# Mutations in a nanobody designed against a PqqD family protein

The target is a bacterial PqqD family protein. Its site combines a largely hydrophobic helical surface with an adjoining strand and loop.

Target sequence: MATLDQFPQRDGLYRIMPDAVAVHDRYQDRVRMLDRVASEIWLRADGETSLRDIARDIAVLGNVPIDVMYQTASILAVLMNSEGILYSSNTPETLPYHLQIPQEDQDLDRMLASMVAAGWLNQ

Starting nanobody sequence: QVQLVESGGGLVQPGGSLRLSCAASGFTVDDYLIAWFRQAPGKEREGVSWLLVRHGVSTYVDSVKDRFTISRHNANNTVYLQMNMLKPEDTAIYYCAAQDEERILENVGGPDYWGQGTQVTVSS

Backbone model:
Amino acid sequence: MATLDQFPQRDGLYRIMPDAVAVHDRYQDRVRMLDRVASEIWLRADGETSLRDIARDIAVLGNVPIDVMYQTASILAVLMNSEGILYSSNTPETLPYHLQIPQEDQDLDRMLASMVAAGWLNQ
Amino acid sequence: QVQLVESGGGLVQPGGSLRLSCAASGFTVDDYLIAWFRQAPGKEREGVSWLLVRHGVSTYVDSVKDRFTISRHNANNTVYLQMNMLKPEDTAIYYCAAQDEERILENVGGPDYWGQGTQVTVSS
């Protein structure tokens, strides 16, 4: 399916929690707590890995039938996109620095410069 | 009171077509992921097709892709499964199911509501 051949990428700052990923929606200034499967998709959404390959990896790790994971991943990607936290493209893209790793692991000056360059902050 | 009521099942020859209906009451389908599952004799119930109604996004398992179409008509709070080129292996009880869209990202647990099922038999 066309969605599986797209390249999802994170579009929000995030933190790793014990049982979830917490994602900040910068447009509405709120935090979304992703469940286990949605978190695994989020963490692999580096802009350079297709949703198909993401779903395959999760299916293997979770011992879940691949056809089931394809459908689950497709649905979750659509929902994360509608929430404004995930973007998908037809070609691979490299994430800006501020989206590459969890917020708590970033160098503050690099993070802010990356956000300014991406138009997330005014200078 | 929430209900899902399936209809449109029956006996059909191989290569034939059927259209299943899933009529919802007590909630609007717009806010839900609506799915069709089926259970063949001696087998576990399996997902067949899914529709995120508000988004207009549908998915299908490979075995029915290009033969089945899940859709919604605008005014009647009803989701359909158009089944074409039916095969004997499509014989099953078909169930409609619904899961609240707003809770899926936080709990990928499965349907909140199930219909009672409608029998589809594909036989010569």

All structures and outcomes here reflect computational predictions, not laboratory measurements. Numbering is sequential along each chain rather than by an antibody scheme.

Initially, the binder's CDR2 lies against target Q71, I75, V78 and L79, while CDR3 reaches target D35, L76, L79 and M80. Each variant is built on and compared with the reference, the best binder so far.

## 1. H55->W/E106->Y/N107->H

In terms of binding the target, H55->W/E106->Y/N107->H is predicted to make the binder far inferior to the starting reference. Originally, H55 in CDR2 rests on target V78, while E106 and N107 in CDR3 skim the region around target D35. The variant has no reliable pose, so the loss cannot be assigned to any one of the bulkier side chains.

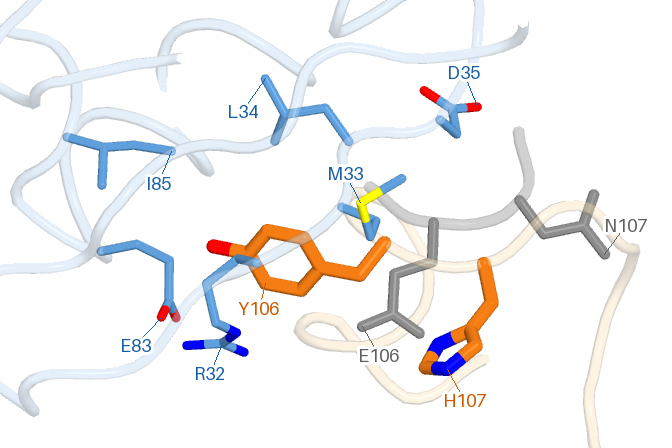
E106->Y and N107->H are shown near target R32, M33 and D35, with old side chains gray, new ones orange and target residues blue. The close-ups each come from a single predicted structure, whose polar contacts are dashed; a bond that most other predictions lack is treated as absent in the text.

## 2. E102->Q

In this binder, E102->Q does not appreciably alter predicted binding. The CDR3 glutamate has no stable contact, and its neutral counterpart only grazes target R32. Binder E106 gains a salt bridge to that arginine, while binder V108 loses contact with target L76. The reference stays.

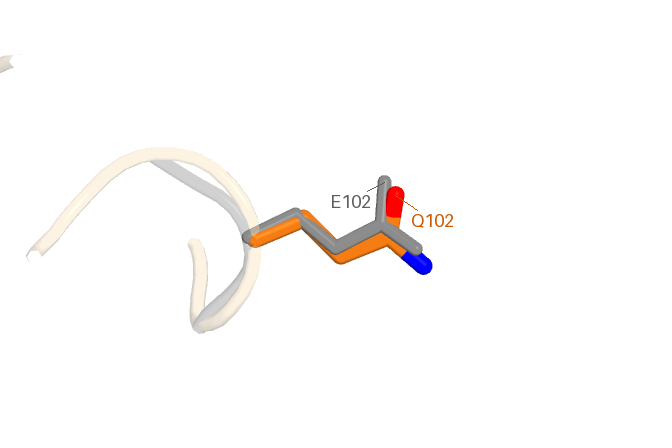
E102->Q is shown with no target residue close enough to draw.

## 3. L52->T

The expectation is that L52->T greatly weakens binding. This CDR2 leucine sits against target I75, V78 and L79, and the variant cannot be placed confidently. Threonine is probably too short and polar to cover that hydrophobic patch.

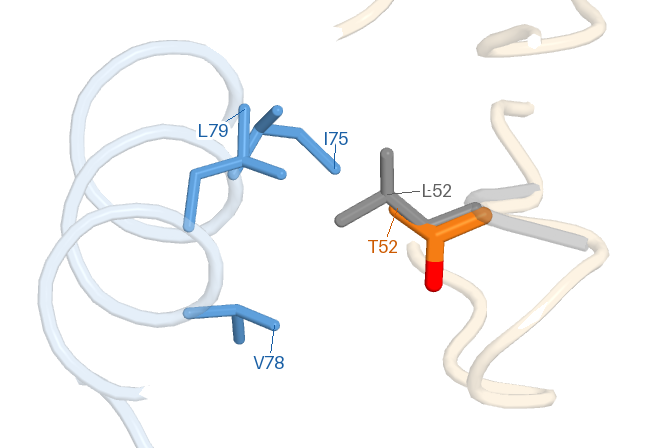
L52->T is overlaid on the reference pose beside target I75, V78 and L79.

## 4. V57->W

Judged against the reference, V57->W confers improved predicted binding. Valine at this CDR2 position touches only target V78, whereas tryptophan spans S74, I75 and V78, suggesting that its broad ring buries more of the helix. Elsewhere, binder W50 gains contact with target I75 and binder E106 pairs with target R32, while binder H55 and T59 lose packing. This variant becomes the reference.

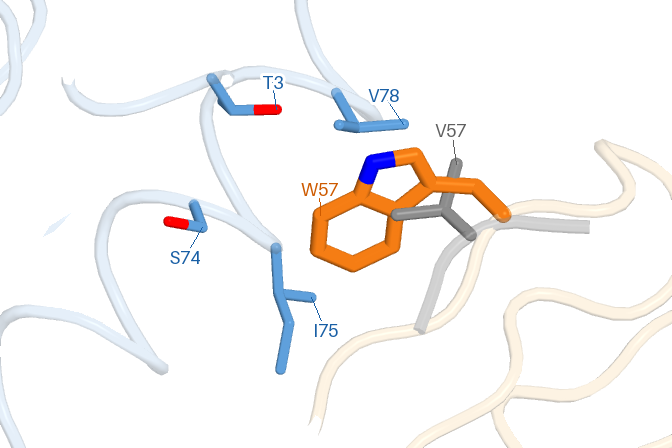
V57->W is shown with target T3, S74, I75 and V78.

## 5. E102->L

E102->L yields what is predicted to be a much poorer binder. In the new reference, E102 forms salt bridges with target R30 and R32 and a backbone hydrogen bond to R32. Leucine merely brushes target E83, and binder L105 and V108 also lose contacts. A hydrophobic residue in these charged surroundings may unsettle CDR3.

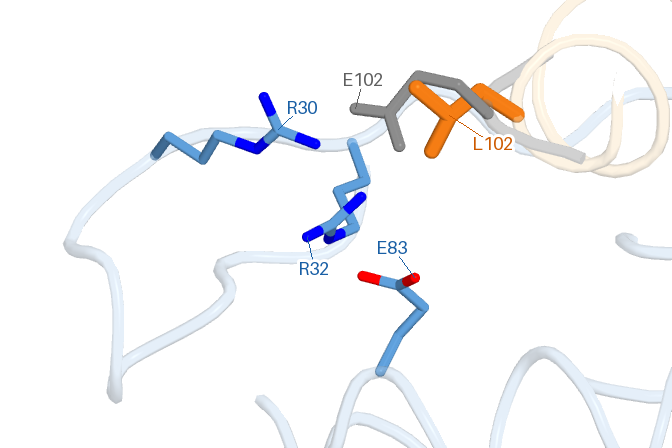
E102->L is shown with target R30, R32 and E83.

## 6. L52->I/I104->N/L105->F

For target binding, L52->I/I104->N/L105->F is computed to be far inferior to the reference. All three original residues touch target L79, and L105 in CDR3 also reaches target L34, L76 and M80. No dependable pose emerges. Reshaping two hydrophobic side chains and making a third polar plausibly spoils the fit, though their effects cannot be separated.

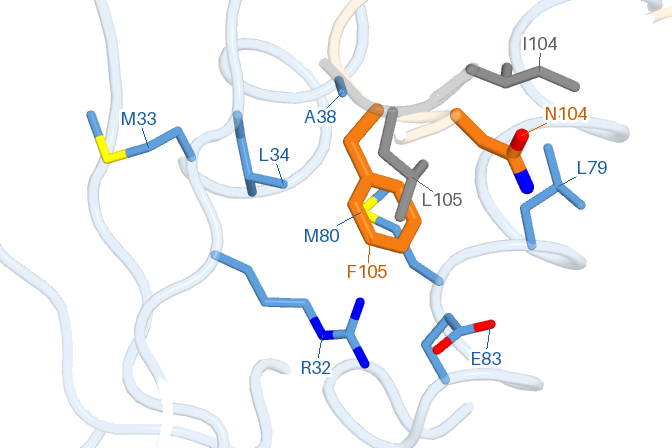
L105->F and I104->N are shown near target L34, L79 and M80.

## 7. L105->A

In this binder, L105->A sharply reduces predicted binding. The leucine nestles among target L34, L76, L79 and M80, and its backbone hydrogen-bonds to that of target D35. With alanine, the binder has no well-defined placement, which suggests that the leucine side chain anchors CDR3.

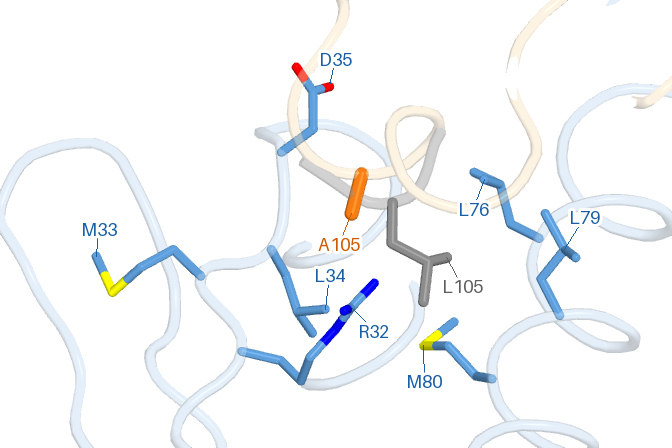
L105->A is overlaid on the reference pose near target L34, D35, L76, L79 and M80.

## 8. L33->M/E102->R/L105->T

L33->M/E102->R/L105->T is expected to weaken binding severely. In the reference, L33 in CDR1 touches target I75, E102 pairs with two target arginines, and L105 fills a hydrophobic hollow. The variant's pose is uncertain. Charge repulsion at 102 and lost packing at 105 are both plausible causes, but neither is isolated.

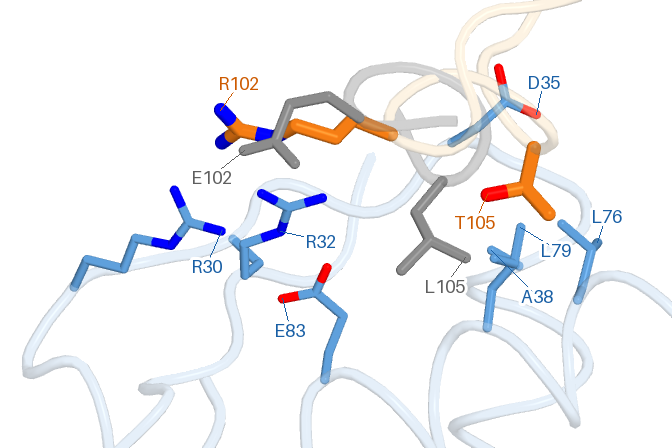
L105->T and E102->R are overlaid on the reference pose near target R30, R32, L76 and L79.

## 9. L52->Y/N107->R/V108->T

Relative to the reference, L52->Y/N107->R/V108->T confers greatly diminished predicted binding. Beforehand, L52 lies on target V78 and L79, N107 grazes target D35, and V108 contacts target D35 and L76. Tyrosine may be too large for position 52, but with three mutations and no trustworthy pose, this remains conjecture.

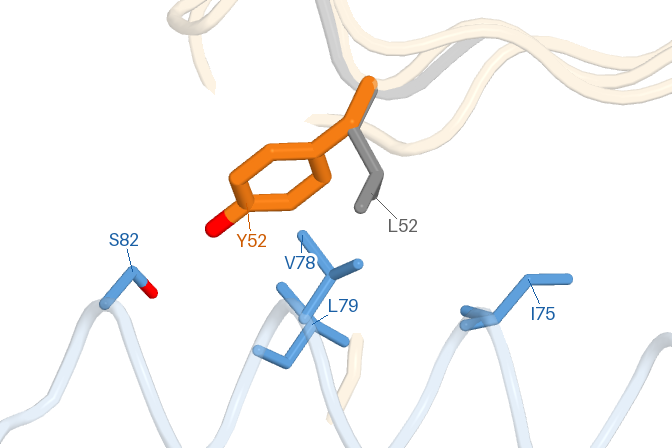
L52->Y is overlaid on the reference pose beside target I75, V78, L79 and S82.

## 10. N107->H

N107->H gives a binder predicted to be roughly on par with the reference. Both side chains only skim target D35, so this position appears to contribute little. The mutation is not retained.

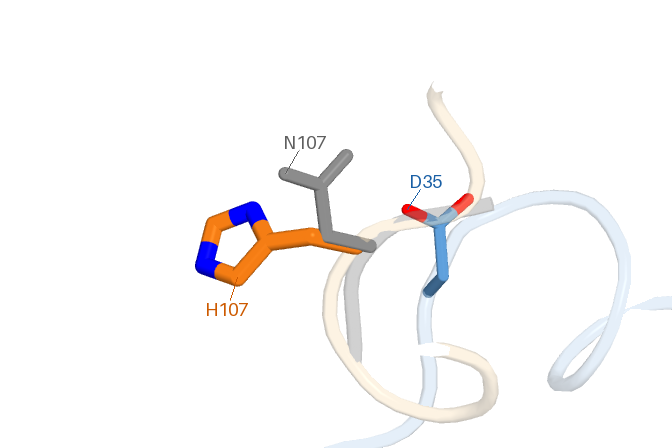
N107->H is shown with target D35.

## 11. T59->Q/E101->K/N107->D

In terms of predicted binding, T59->Q/E101->K/N107->D makes the binder inferior to the reference. In CDR2, Q59 trades a hydrogen bond to target Q71 for packing against target M1 and Q71. In CDR3, K101 keeps the contact with target L79, while D107 brings a negative charge near target D35. The lost bond or the repulsion could account for the decline.

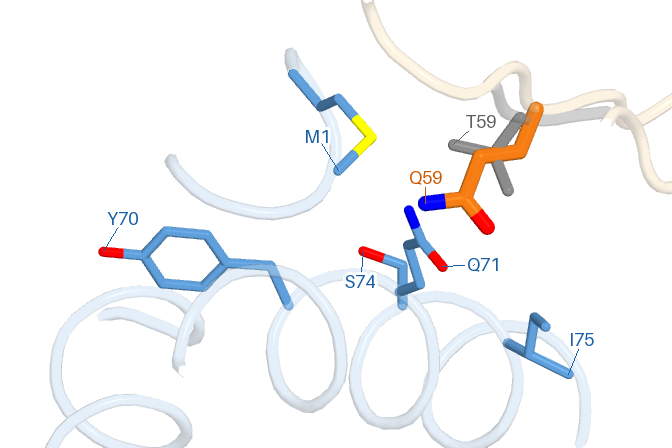
T59->Q is shown near target M1, Y70 and Q71.

## 12. H55->R/E102->Q/V108->T

In this binder, H55->R/E102->Q/V108->T boosts predicted binding. R55 hydrogen-bonds to and rests against target S82, which histidine scarcely reaches. T108, similar to valine in shape but bearing a hydroxyl, keeps the earlier contacts and adds a hydrogen bond to target D35 and packing against target V37.

Q102 has no stable contact, and binder E106 loses its salt bridge to target R32. The new hydrogen bonds may outweigh these losses, although no single mutation can be credited. All three enter the reference.

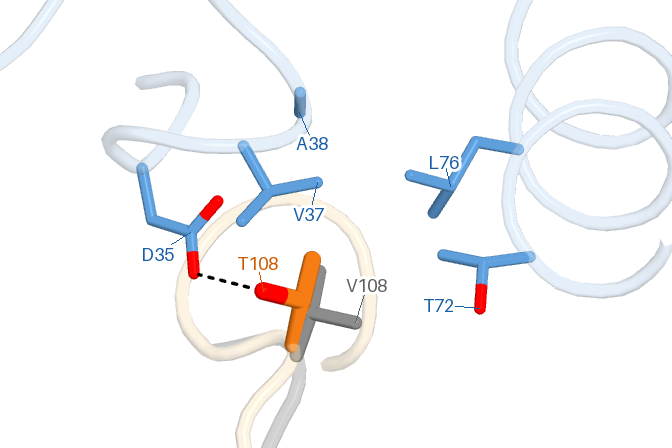
V108->T is shown near target D35, V37 and L76.

## 13. P111->M

The prediction is that P111->M strengthens binding. Neither residue at this CDR3 position steadily touches the target. Binder R55 and V61 gain packing against target L79 and D67, respectively, while binder L33, R55 and T108 each lose a packing contact. These shifts do not clearly explain the gain. The variant becomes the reference.

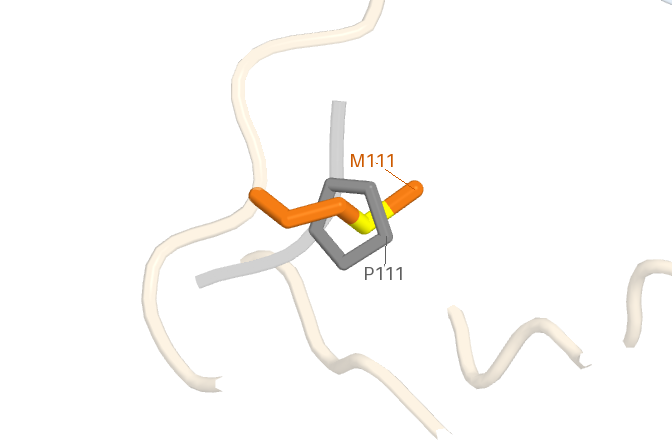
P111->M is shown with no target residue close enough to draw.

## 14. R55->F

Judged against the reference, R55->F confers much weaker predicted binding. Arginine both lies against target L79 and hydrogen-bonds to target S82, whereas the variant has no reliable pose. Phenylalanine cannot form that bond, and its rigid ring may fit poorly.

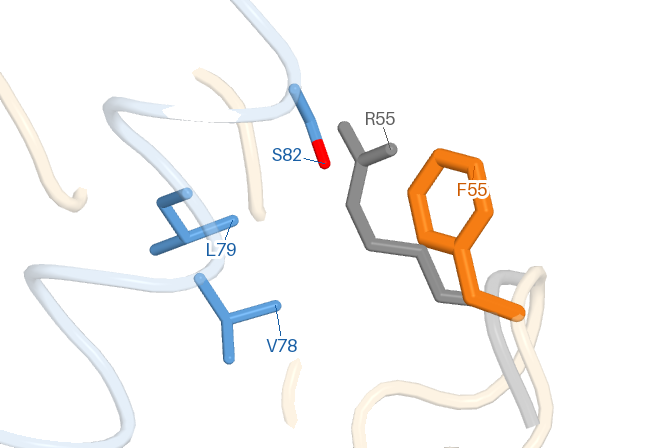
R55->F is overlaid on the reference pose beside target V78, L79 and S82.

## 15. E106->Y

E106->Y is modelled as a poorer binder than the reference, in which E106 again forms a salt bridge with target R32 and touches target M33. Tyrosine contacts both and hydrogen-bonds to the arginine, apparently an incomplete substitute for the charge pair.

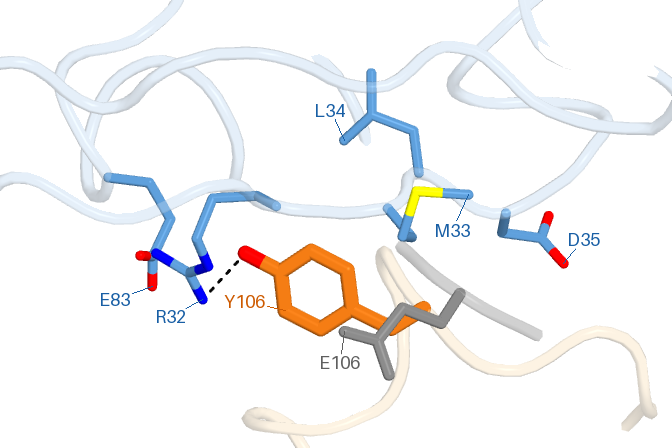
E106->Y is shown near target R32, M33 and L34.

## 16. E106->I

For target binding, E106->I is predicted to leave the binder far inferior to the reference. The variant cannot be placed with confidence. Isoleucine offers target R32 neither a charge nor a side-chain hydrogen bond, which may be why it fares worse than tyrosine.

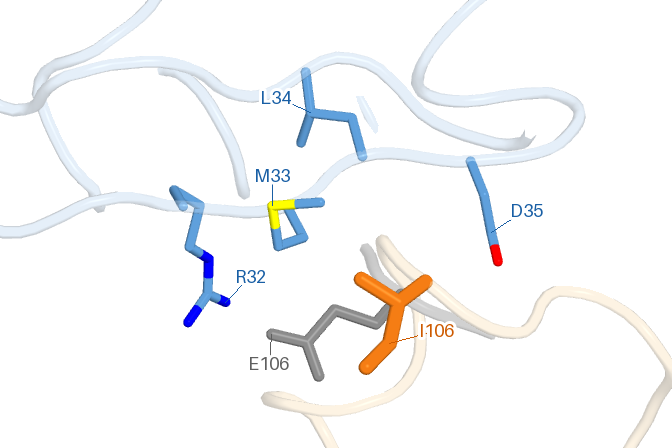
E106->I is shown with target R32, M33, L34 and D35.

## Final design and target preferences

The best design is variant 13, which carries H55->R/V57->W/E102->Q/V108->T/P111->M. It is predicted to bind far better than the starting nanobody, with a confidently modelled interface.

Final sequence: QVQLVESGGGLVQPGGSLRLSCAASGFTVDDYLIAWFRQAPGKEREGVSWLLVRRGWSTYVDSVKDRFTISRHNANNTVYLQMNMLKPEDTAIYYCAAQDEQRILENTGGMDYWGQGTQVTVSS

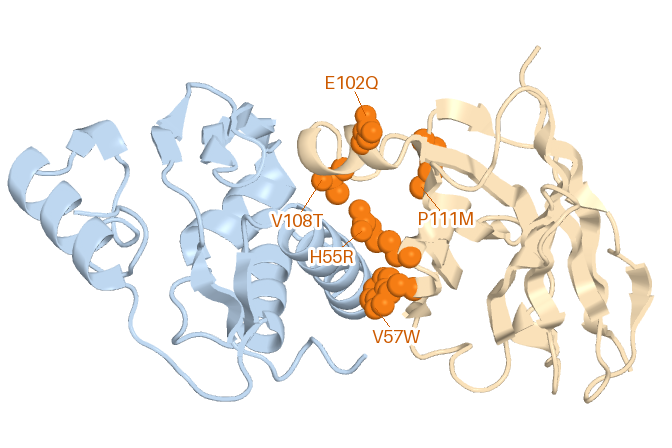
The final complex is shown with the target pale blue, the binder pale orange and the mutated side chains as orange spheres.

The predictions favor a hydrophobic core built on binder L52 and L105 around target L79, extended by a broad aromatic at binder position 57. Around it, they favor matched polar groups: binder E106 opposite target R32, R55 reaching target S82 and, on evidence from combined mutations only, T108 and T59 bonding to target D35 and Q71. Methionine is preferred to proline at binder position 111 for unclear reasons, while glutamine at 102 and histidine at 107 are tolerated.

The predictions disfavor shrinking either core leucine or placing purely hydrophobic side chains at binder positions 55, 102 or 106. More tentatively, they also disfavor an acidic residue beside target D35.